# Side-chain preferences at a minibinder interface with a Paenibacillus spore coat protein

The surface that this minibinder covers on its target, a spore coat protein from Paenibacillus, is almost entirely helical, with a hydrophobic middle bordered by polar and charged side chains. The 81-residue binder lies across it using its first and fourth helices. All structures and binding effects described here are computed, and none has been measured.

Target sequence: MTSNQQLQPLTSKELDYIVDCISNETMLAKHCAATAAASQNPAIQQALLGFVKRHEQHLDMLVNSLQTHSSVAPNQPQ

Starting design: PSSREKYMIVAEFEAELLRLVEEGKITEDTVRSYLKRLQKYFPEQATEKKIEETLKKVKDGDPDSAVVSIANILLSIYDAI

Modelled complex:
């Protein structure tokens, strides 16, 4: 049924890495959106929207990875 | 390099492109330096042909088309990793 029996709990270092990646993806997506909004060239706007979509997809993967490890990793006050 | 390392590298190139656009620094020298450095990491997407085509757009006075061309190269790198 579950093939995730080999998943390990996130270490503190791995959690920090994922959180930093989420922060960096969020900042870059906001930067792309701001630059697109400042541009008056629709082709540049569409290219930068392409970046925003890619960052949103990566954010979804990072958040899903965090949720998957939280749901299968022991959430123990150990 | 791993897919994670490749992703971080291309993301840094994306951030640099945004700064160049914001600062209005899309010139032959900056674009050439940018694309040659990108080519060292991603030669399959930043081909010599694409670099020459992008530089021609700058030389022809169309830096906005050069930006779009660079962005499309970066998007193709994201697709490959």

Each mutant carries one swap in the binder and is compared with the best design so far, from which it is made.

## Where helices 1 and 4 meet the target

Predicted binding deteriorates after the swap of alanine 15 to phenylalanine in helix 1. The alanine only grazes the target's Leu28, whereas the ring rests against it. This added contact does not explain the loss, and the alanine stays.

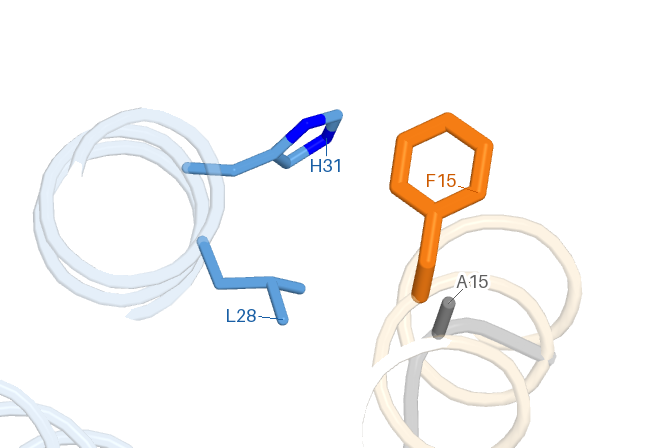
Alanine 15 to phenylalanine, with the old side chain in gray, the new one in orange and the target's Leu28 and His31 in blue. Each close-up shows one of several predicted models, with close polar atoms joined by dashes; the text counts only contacts that most of the models share.

According to the model, changing aspartate 64 to tyrosine in helix 4 probably lowers affinity sharply. The aspartate hydrogen-bonds to Asn41 in a target loop and lies against the target's Ile44. The mutant cannot be placed reliably, so a need for a small polar group here is only an inference.

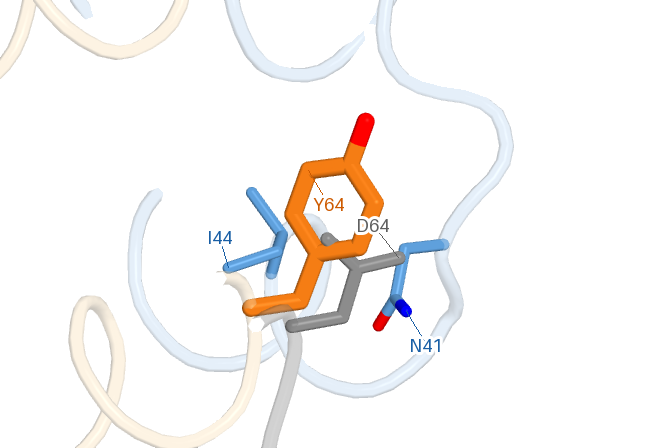
Aspartate 64 to tyrosine, beside the target's Asn41 and Ile44.

Judged against the best design so far, the alanine 71 to valine mutant has a predicted hold that is neither firmer nor looser. Valine keeps this helix 4 position against the target's Phe51 and also reaches its Ala47. The extra bulk seems tolerated without benefit and is not carried forward.

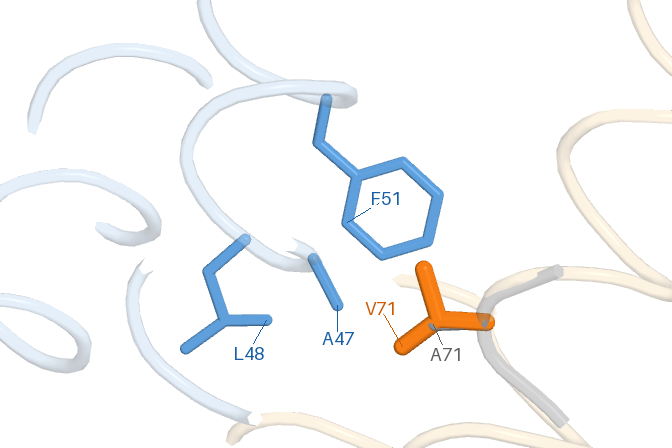
Alanine 71 to valine, with the target's Ala47, Leu48 and Phe51.

## Along the face of helix 1

Computed binding deteriorates greatly on changing leucine 18 to asparagine. Leucine nestles among the target's His31, Cys32, Thr35 and Leu48, while asparagine touches Cys32 and hydrogen-bonds to Thr35. The new bond apparently cannot repay the lost hydrophobic packing.

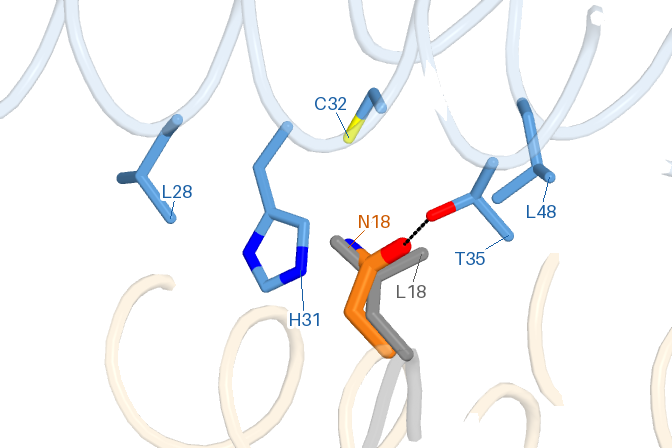
Leucine 18 to asparagine, among the target's His31, Cys32, Thr35 and Leu48.

The model suggests that shortening glutamate 14 to aspartate lowers affinity severely. Glutamate stretches along the target's Leu28, Phe51 and His55, hydrogen-bonding to the histidine. No dependable structure emerges for the mutant, but since the charge is unchanged, reach is likely to matter.

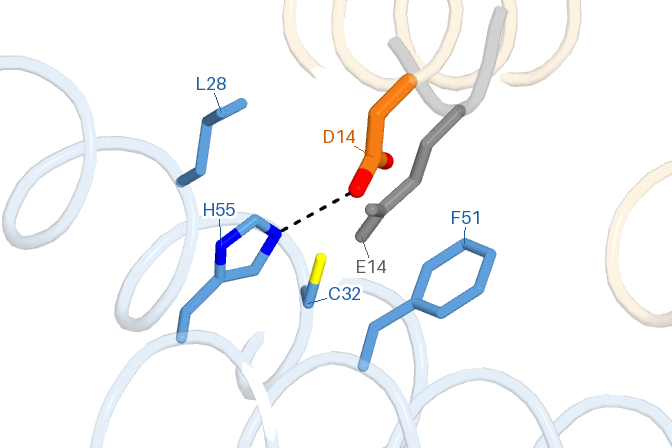
Glutamate 14 to aspartate, near the target's Leu28, Phe51 and His55.

Relative to the best design so far, the leucine 18 to phenylalanine mutant is predicted to hold the target far more loosely. Its position on the target is uncertain. Phenylalanine is hydrophobic too, so a plausible reading is that the ring does not fit the space leucine fills between the target's His31, Cys32, Thr35 and Leu48.

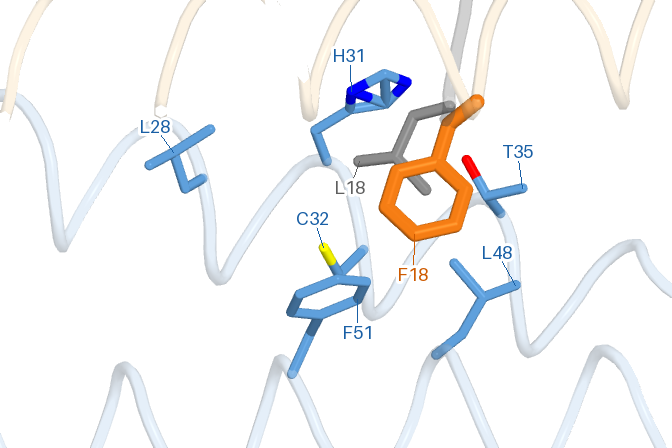
Leucine 18 to phenylalanine, with the target's His31, Cys32, Thr35 and Leu48.

Modelled binding remains comparable after the swap of valine 21 to asparagine. Valine merely brushes the target's Thr35, and asparagine finds no lasting partner, suggesting a peripheral position. Elsewhere, binder Tyr7 loses its hydrogen bonds to target Glu25 and His58, and binder Glu14 leaves target Leu28, at no evident cost. Valine is retained.

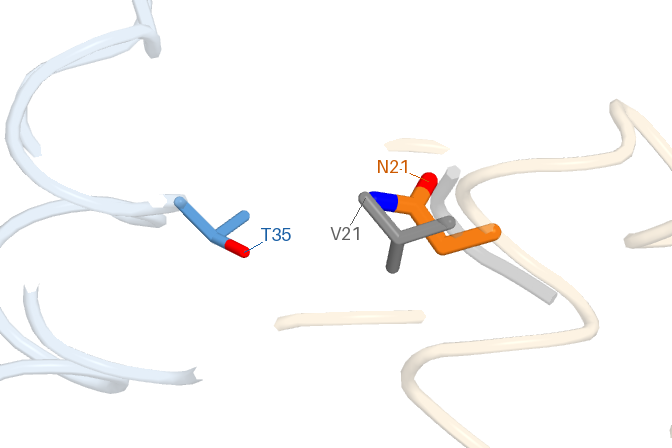
Valine 21 to asparagine, beside the target's Thr35.

In the model, changing glutamate 22 to isoleucine probably lowers affinity. Glutamate hydrogen-bonds to the target's His31 and Thr35, whereas isoleucine can only lean on Thr35. The binder's Leu18 also loses touch with target Leu48, so both polar bonding and nearby packing may contribute.

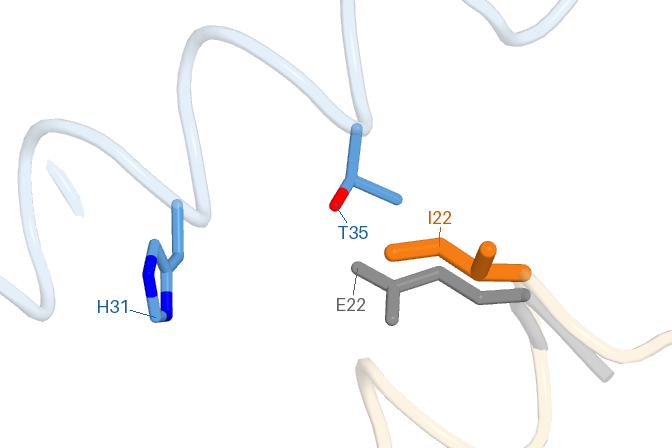
Glutamate 22 to isoleucine, facing the target's His31 and Thr35.

Compared with the best design so far, the arginine 4 to valine mutant has a looser predicted hold. Both side chains meet the target's Tyr17, so the contacts leave the difference unexplained. Arginine's long, positively charged side chain may suit the aromatic ring better.

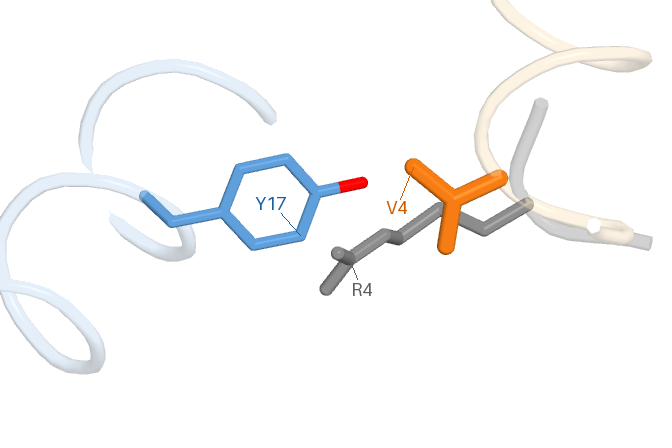
Arginine 4 to valine, next to the target's Tyr17.

Binding is expected to deteriorate greatly after the swap of glutamate 14 to asparagine. As with aspartate, the complex cannot be modelled with confidence. Both replacements are a carbon shorter, which supports the inference that glutamate's length lets it lie along the target's Leu28 and Phe51 while bonding to its His55.

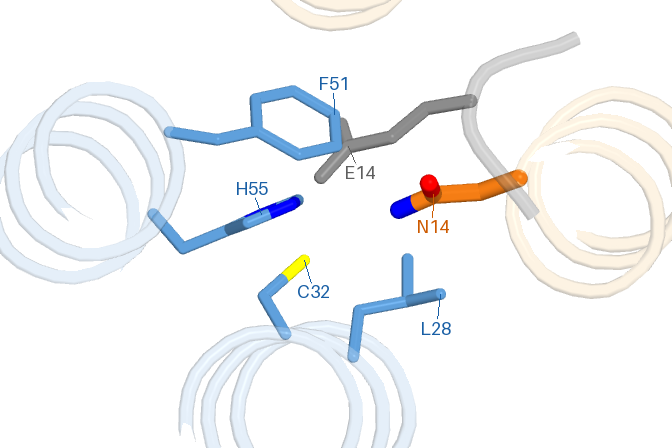
Glutamate 14 to asparagine, with the target's Leu28, Phe51 and His55.

By the model's estimate, changing alanine 11 to glutamine probably boosts affinity. Alanine scarcely reaches the target's Leu28, while glutamine settles against it and hydrogen-bonds to the target's Glu25. The longer side chain seems to fill unused space, and this mutant replaces the starting sequence as the best design so far.

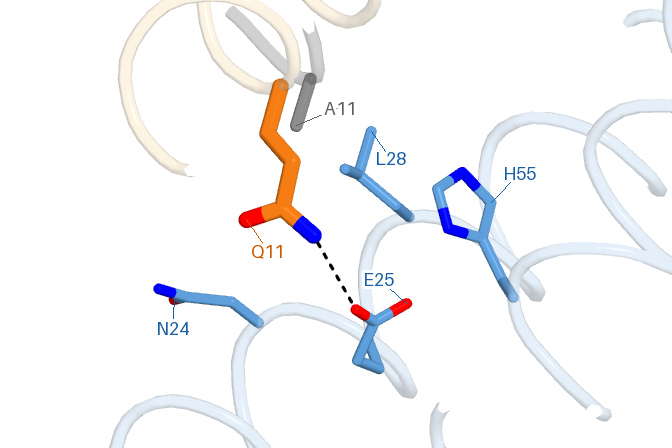
Alanine 11 to glutamine, among the target's Asn24, Glu25, Leu28 and His55.

## Packing sites on both binding helices

Set against the design carrying Gln11, the valine 68 to glutamine mutant has a far looser computed hold. From helix 4, valine covers the target's Ala43 and Ile44, but glutamine keeps only Ala43. A polar amide is probably a poor match for this nonpolar patch, and valine stays.

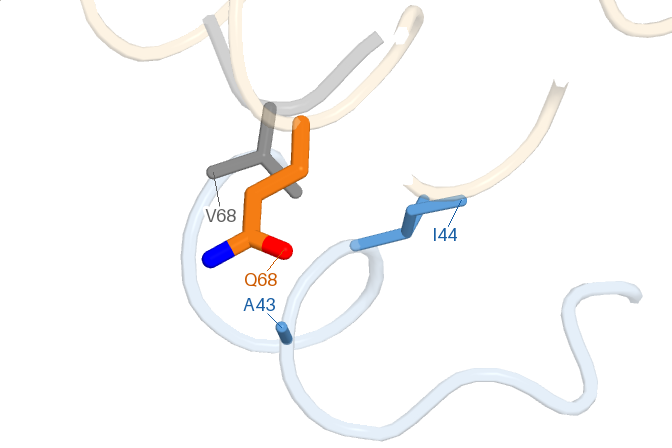
Valine 68 to glutamine, opposite the target's Ala43 and Ile44.

Predicted binding deteriorates on changing arginine 4 to leucine in helix 1. Contact with the target's Tyr17 persists, although binder Glu22 no longer rests against target Thr35. With both valine and leucine falling short, hydrophobic contact alone seems unable to replace arginine.

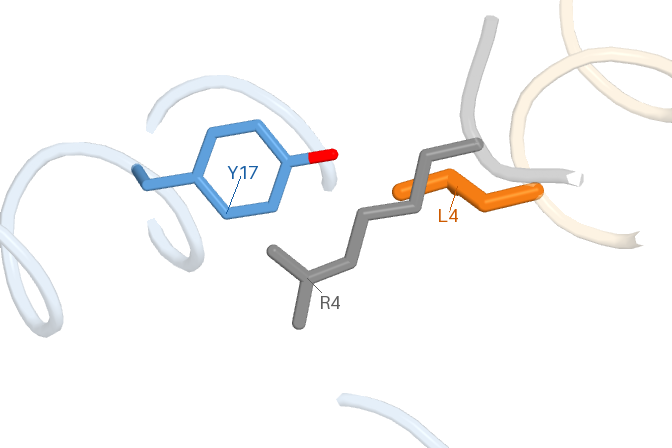
Arginine 4 to leucine, beside the target's Tyr17.

The model indicates that swapping glutamine 11 to phenylalanine probably leaves affinity about the same. The ring gives up the hydrogen bond but spreads over the target's Cys21, Asn24, Glu25, Leu28 and His55. Binder Met8 gains contact with target Asp20 and Cys21, and binder Tyr78 with target His55, while binder Tyr7 loses target Glu25 and binder Glu22 its packing against target Thr35. These changes may cancel, suggesting that either polar or aromatic bulk can fill this site. Glutamine is kept.

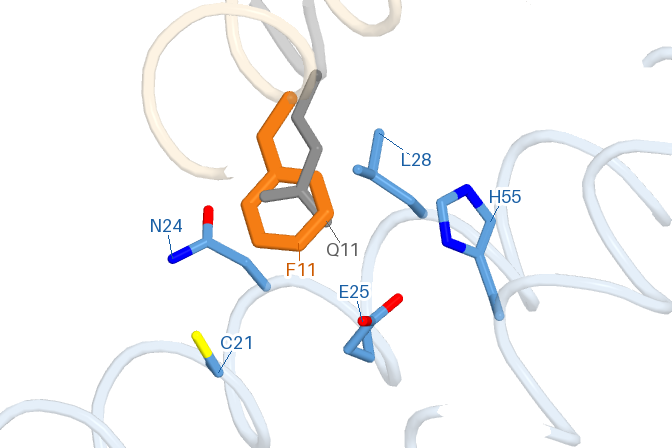
Glutamine 11 to phenylalanine, with the target's Cys21, Asn24, Glu25, Leu28 and His55.

Next to the best design so far, the leucine 18 to serine mutant has a much looser modelled grip. Of leucine's partners on the target, serine only skims His31. Binder Tyr7 also loses target Glu25 and binder Glu14 loses target Leu28, though binder Met8 gains target Tyr17. Taken with asparagine and phenylalanine, serine suggests that this site needs both leucine's hydrophobicity and its shape.

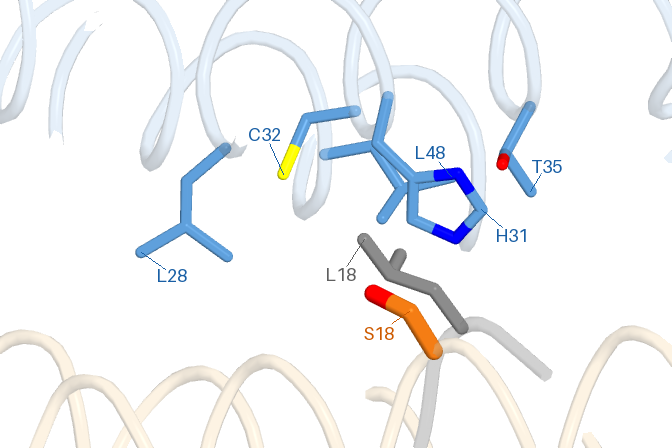
Leucine 18 to serine, near the target's His31, Cys32, Thr35 and Leu48.

Computed binding improves after the swap of leucine 75 to glutamine in helix 4. In the best design so far, leucine lies against the target's Phe51 and Arg54. Glutamine keeps the Phe51 contact and hydrogen-bonds to Arg54 and to the backbone of target Gly50. Its amide probably satisfies polar groups that leucine cannot, and the swap is carried forward alongside Gln11.

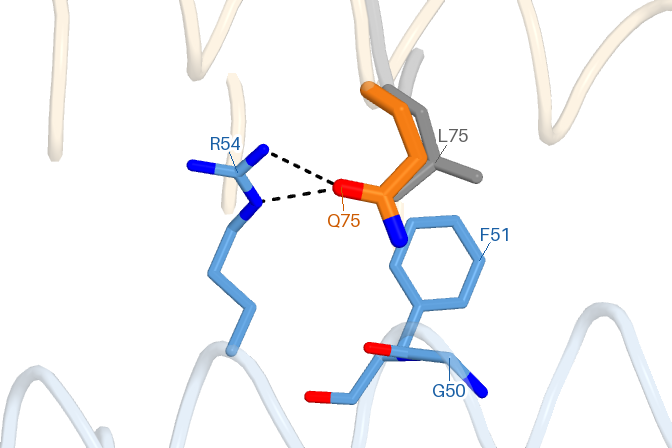
Leucine 75 to glutamine, beside the target's Gly50, Phe51 and Arg54.

## Helices 2 and 3, behind the interface

According to the model, changing glutamate 53 to lysine in helix 3 probably does not alter affinity. Neither side chain makes lasting contact with the target, which may be why reversing the charge matters so little. The swap is not adopted.

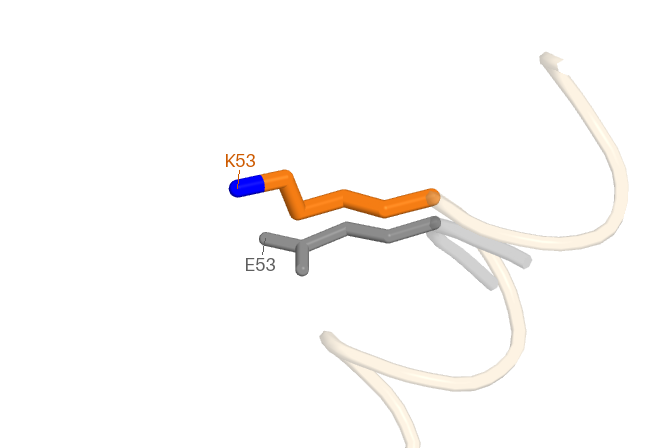
Glutamate 53 to lysine, with no target residue near enough to be drawn.

Judged against the best design so far, the lysine 40 to glutamate mutant has a predicted hold that is neither firmer nor looser. This helix 2 position has no steady target partner in either form. Binder Glu14 gains contact with target Cys32 without apparent benefit, and lysine remains.

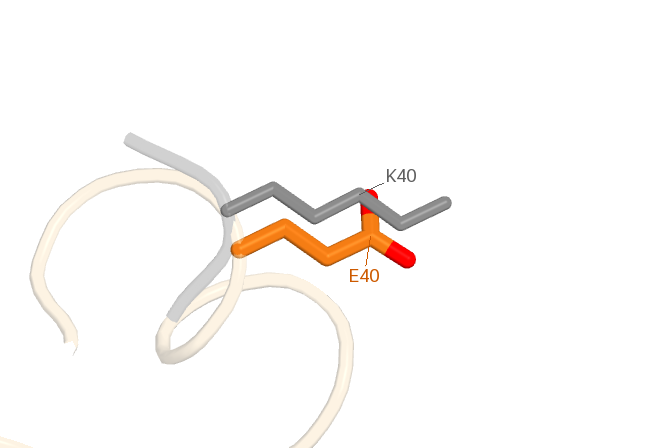
Lysine 40 to glutamate, too far from the target for any of its residues to appear.

## The interface as a whole

The best design overall combines alanine 11 to glutamine with leucine 75 to glutamine. It is predicted to bind far better than the starting design, and its interface is modelled with confidence.

Final design: PSSREKYMIVQEFEAELLRLVEEGKITEDTVRSYLKRLQKYFPEQATEKKIEETLKKVKDGDPDSAVVSIANILQSIYDAI

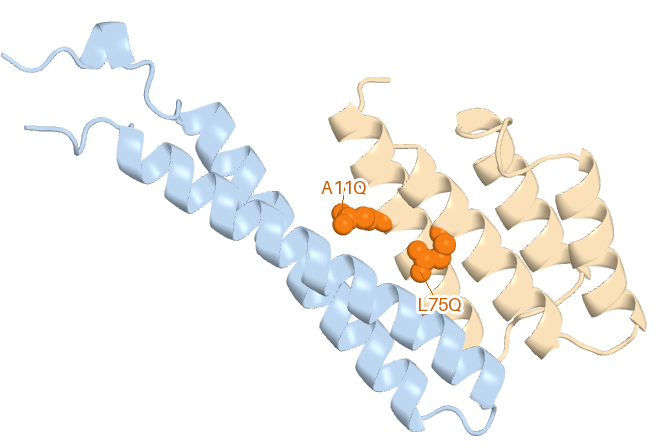
The final complex, with the target in pale blue, the binder in pale orange and the side chains that differ from the start as orange spheres.

The predictions favor closely fitting aliphatic side chains at the hydrophobic sites: binder Leu18 among target His31, Cys32, Thr35 and Leu48, and binder Val68 over target Ala43 and Ile44. They also favor long polar side chains that pack and hydrogen-bond at once, with binder Glu14 reaching target His55, binder Glu22 reaching target His31 and Thr35, and binder Gln75 reaching target Gly50 and Arg54. Binder position 11 does better with enough bulk to meet target Leu28, whether from glutamine or phenylalanine. At the edges, the preferred pairings are binder Asp64 with target Asn41 and binder Arg4 with target Tyr17. The binder's Tyr7, Val67, Leu74, Tyr78 and Asp79 also contact the target, the last through a salt bridge to its Arg54, but no swap tests them.

On the binder, the predictions argue most strongly against shortening Glu14, making Leu18 polar or aromatic, and placing tyrosine at position 64 or glutamine at position 68. They also disfavor aliphatic replacements for Arg4 or Glu22 and phenylalanine at position 15, while the swaps tried at positions 21, 40, 53 and 71 make little predicted difference.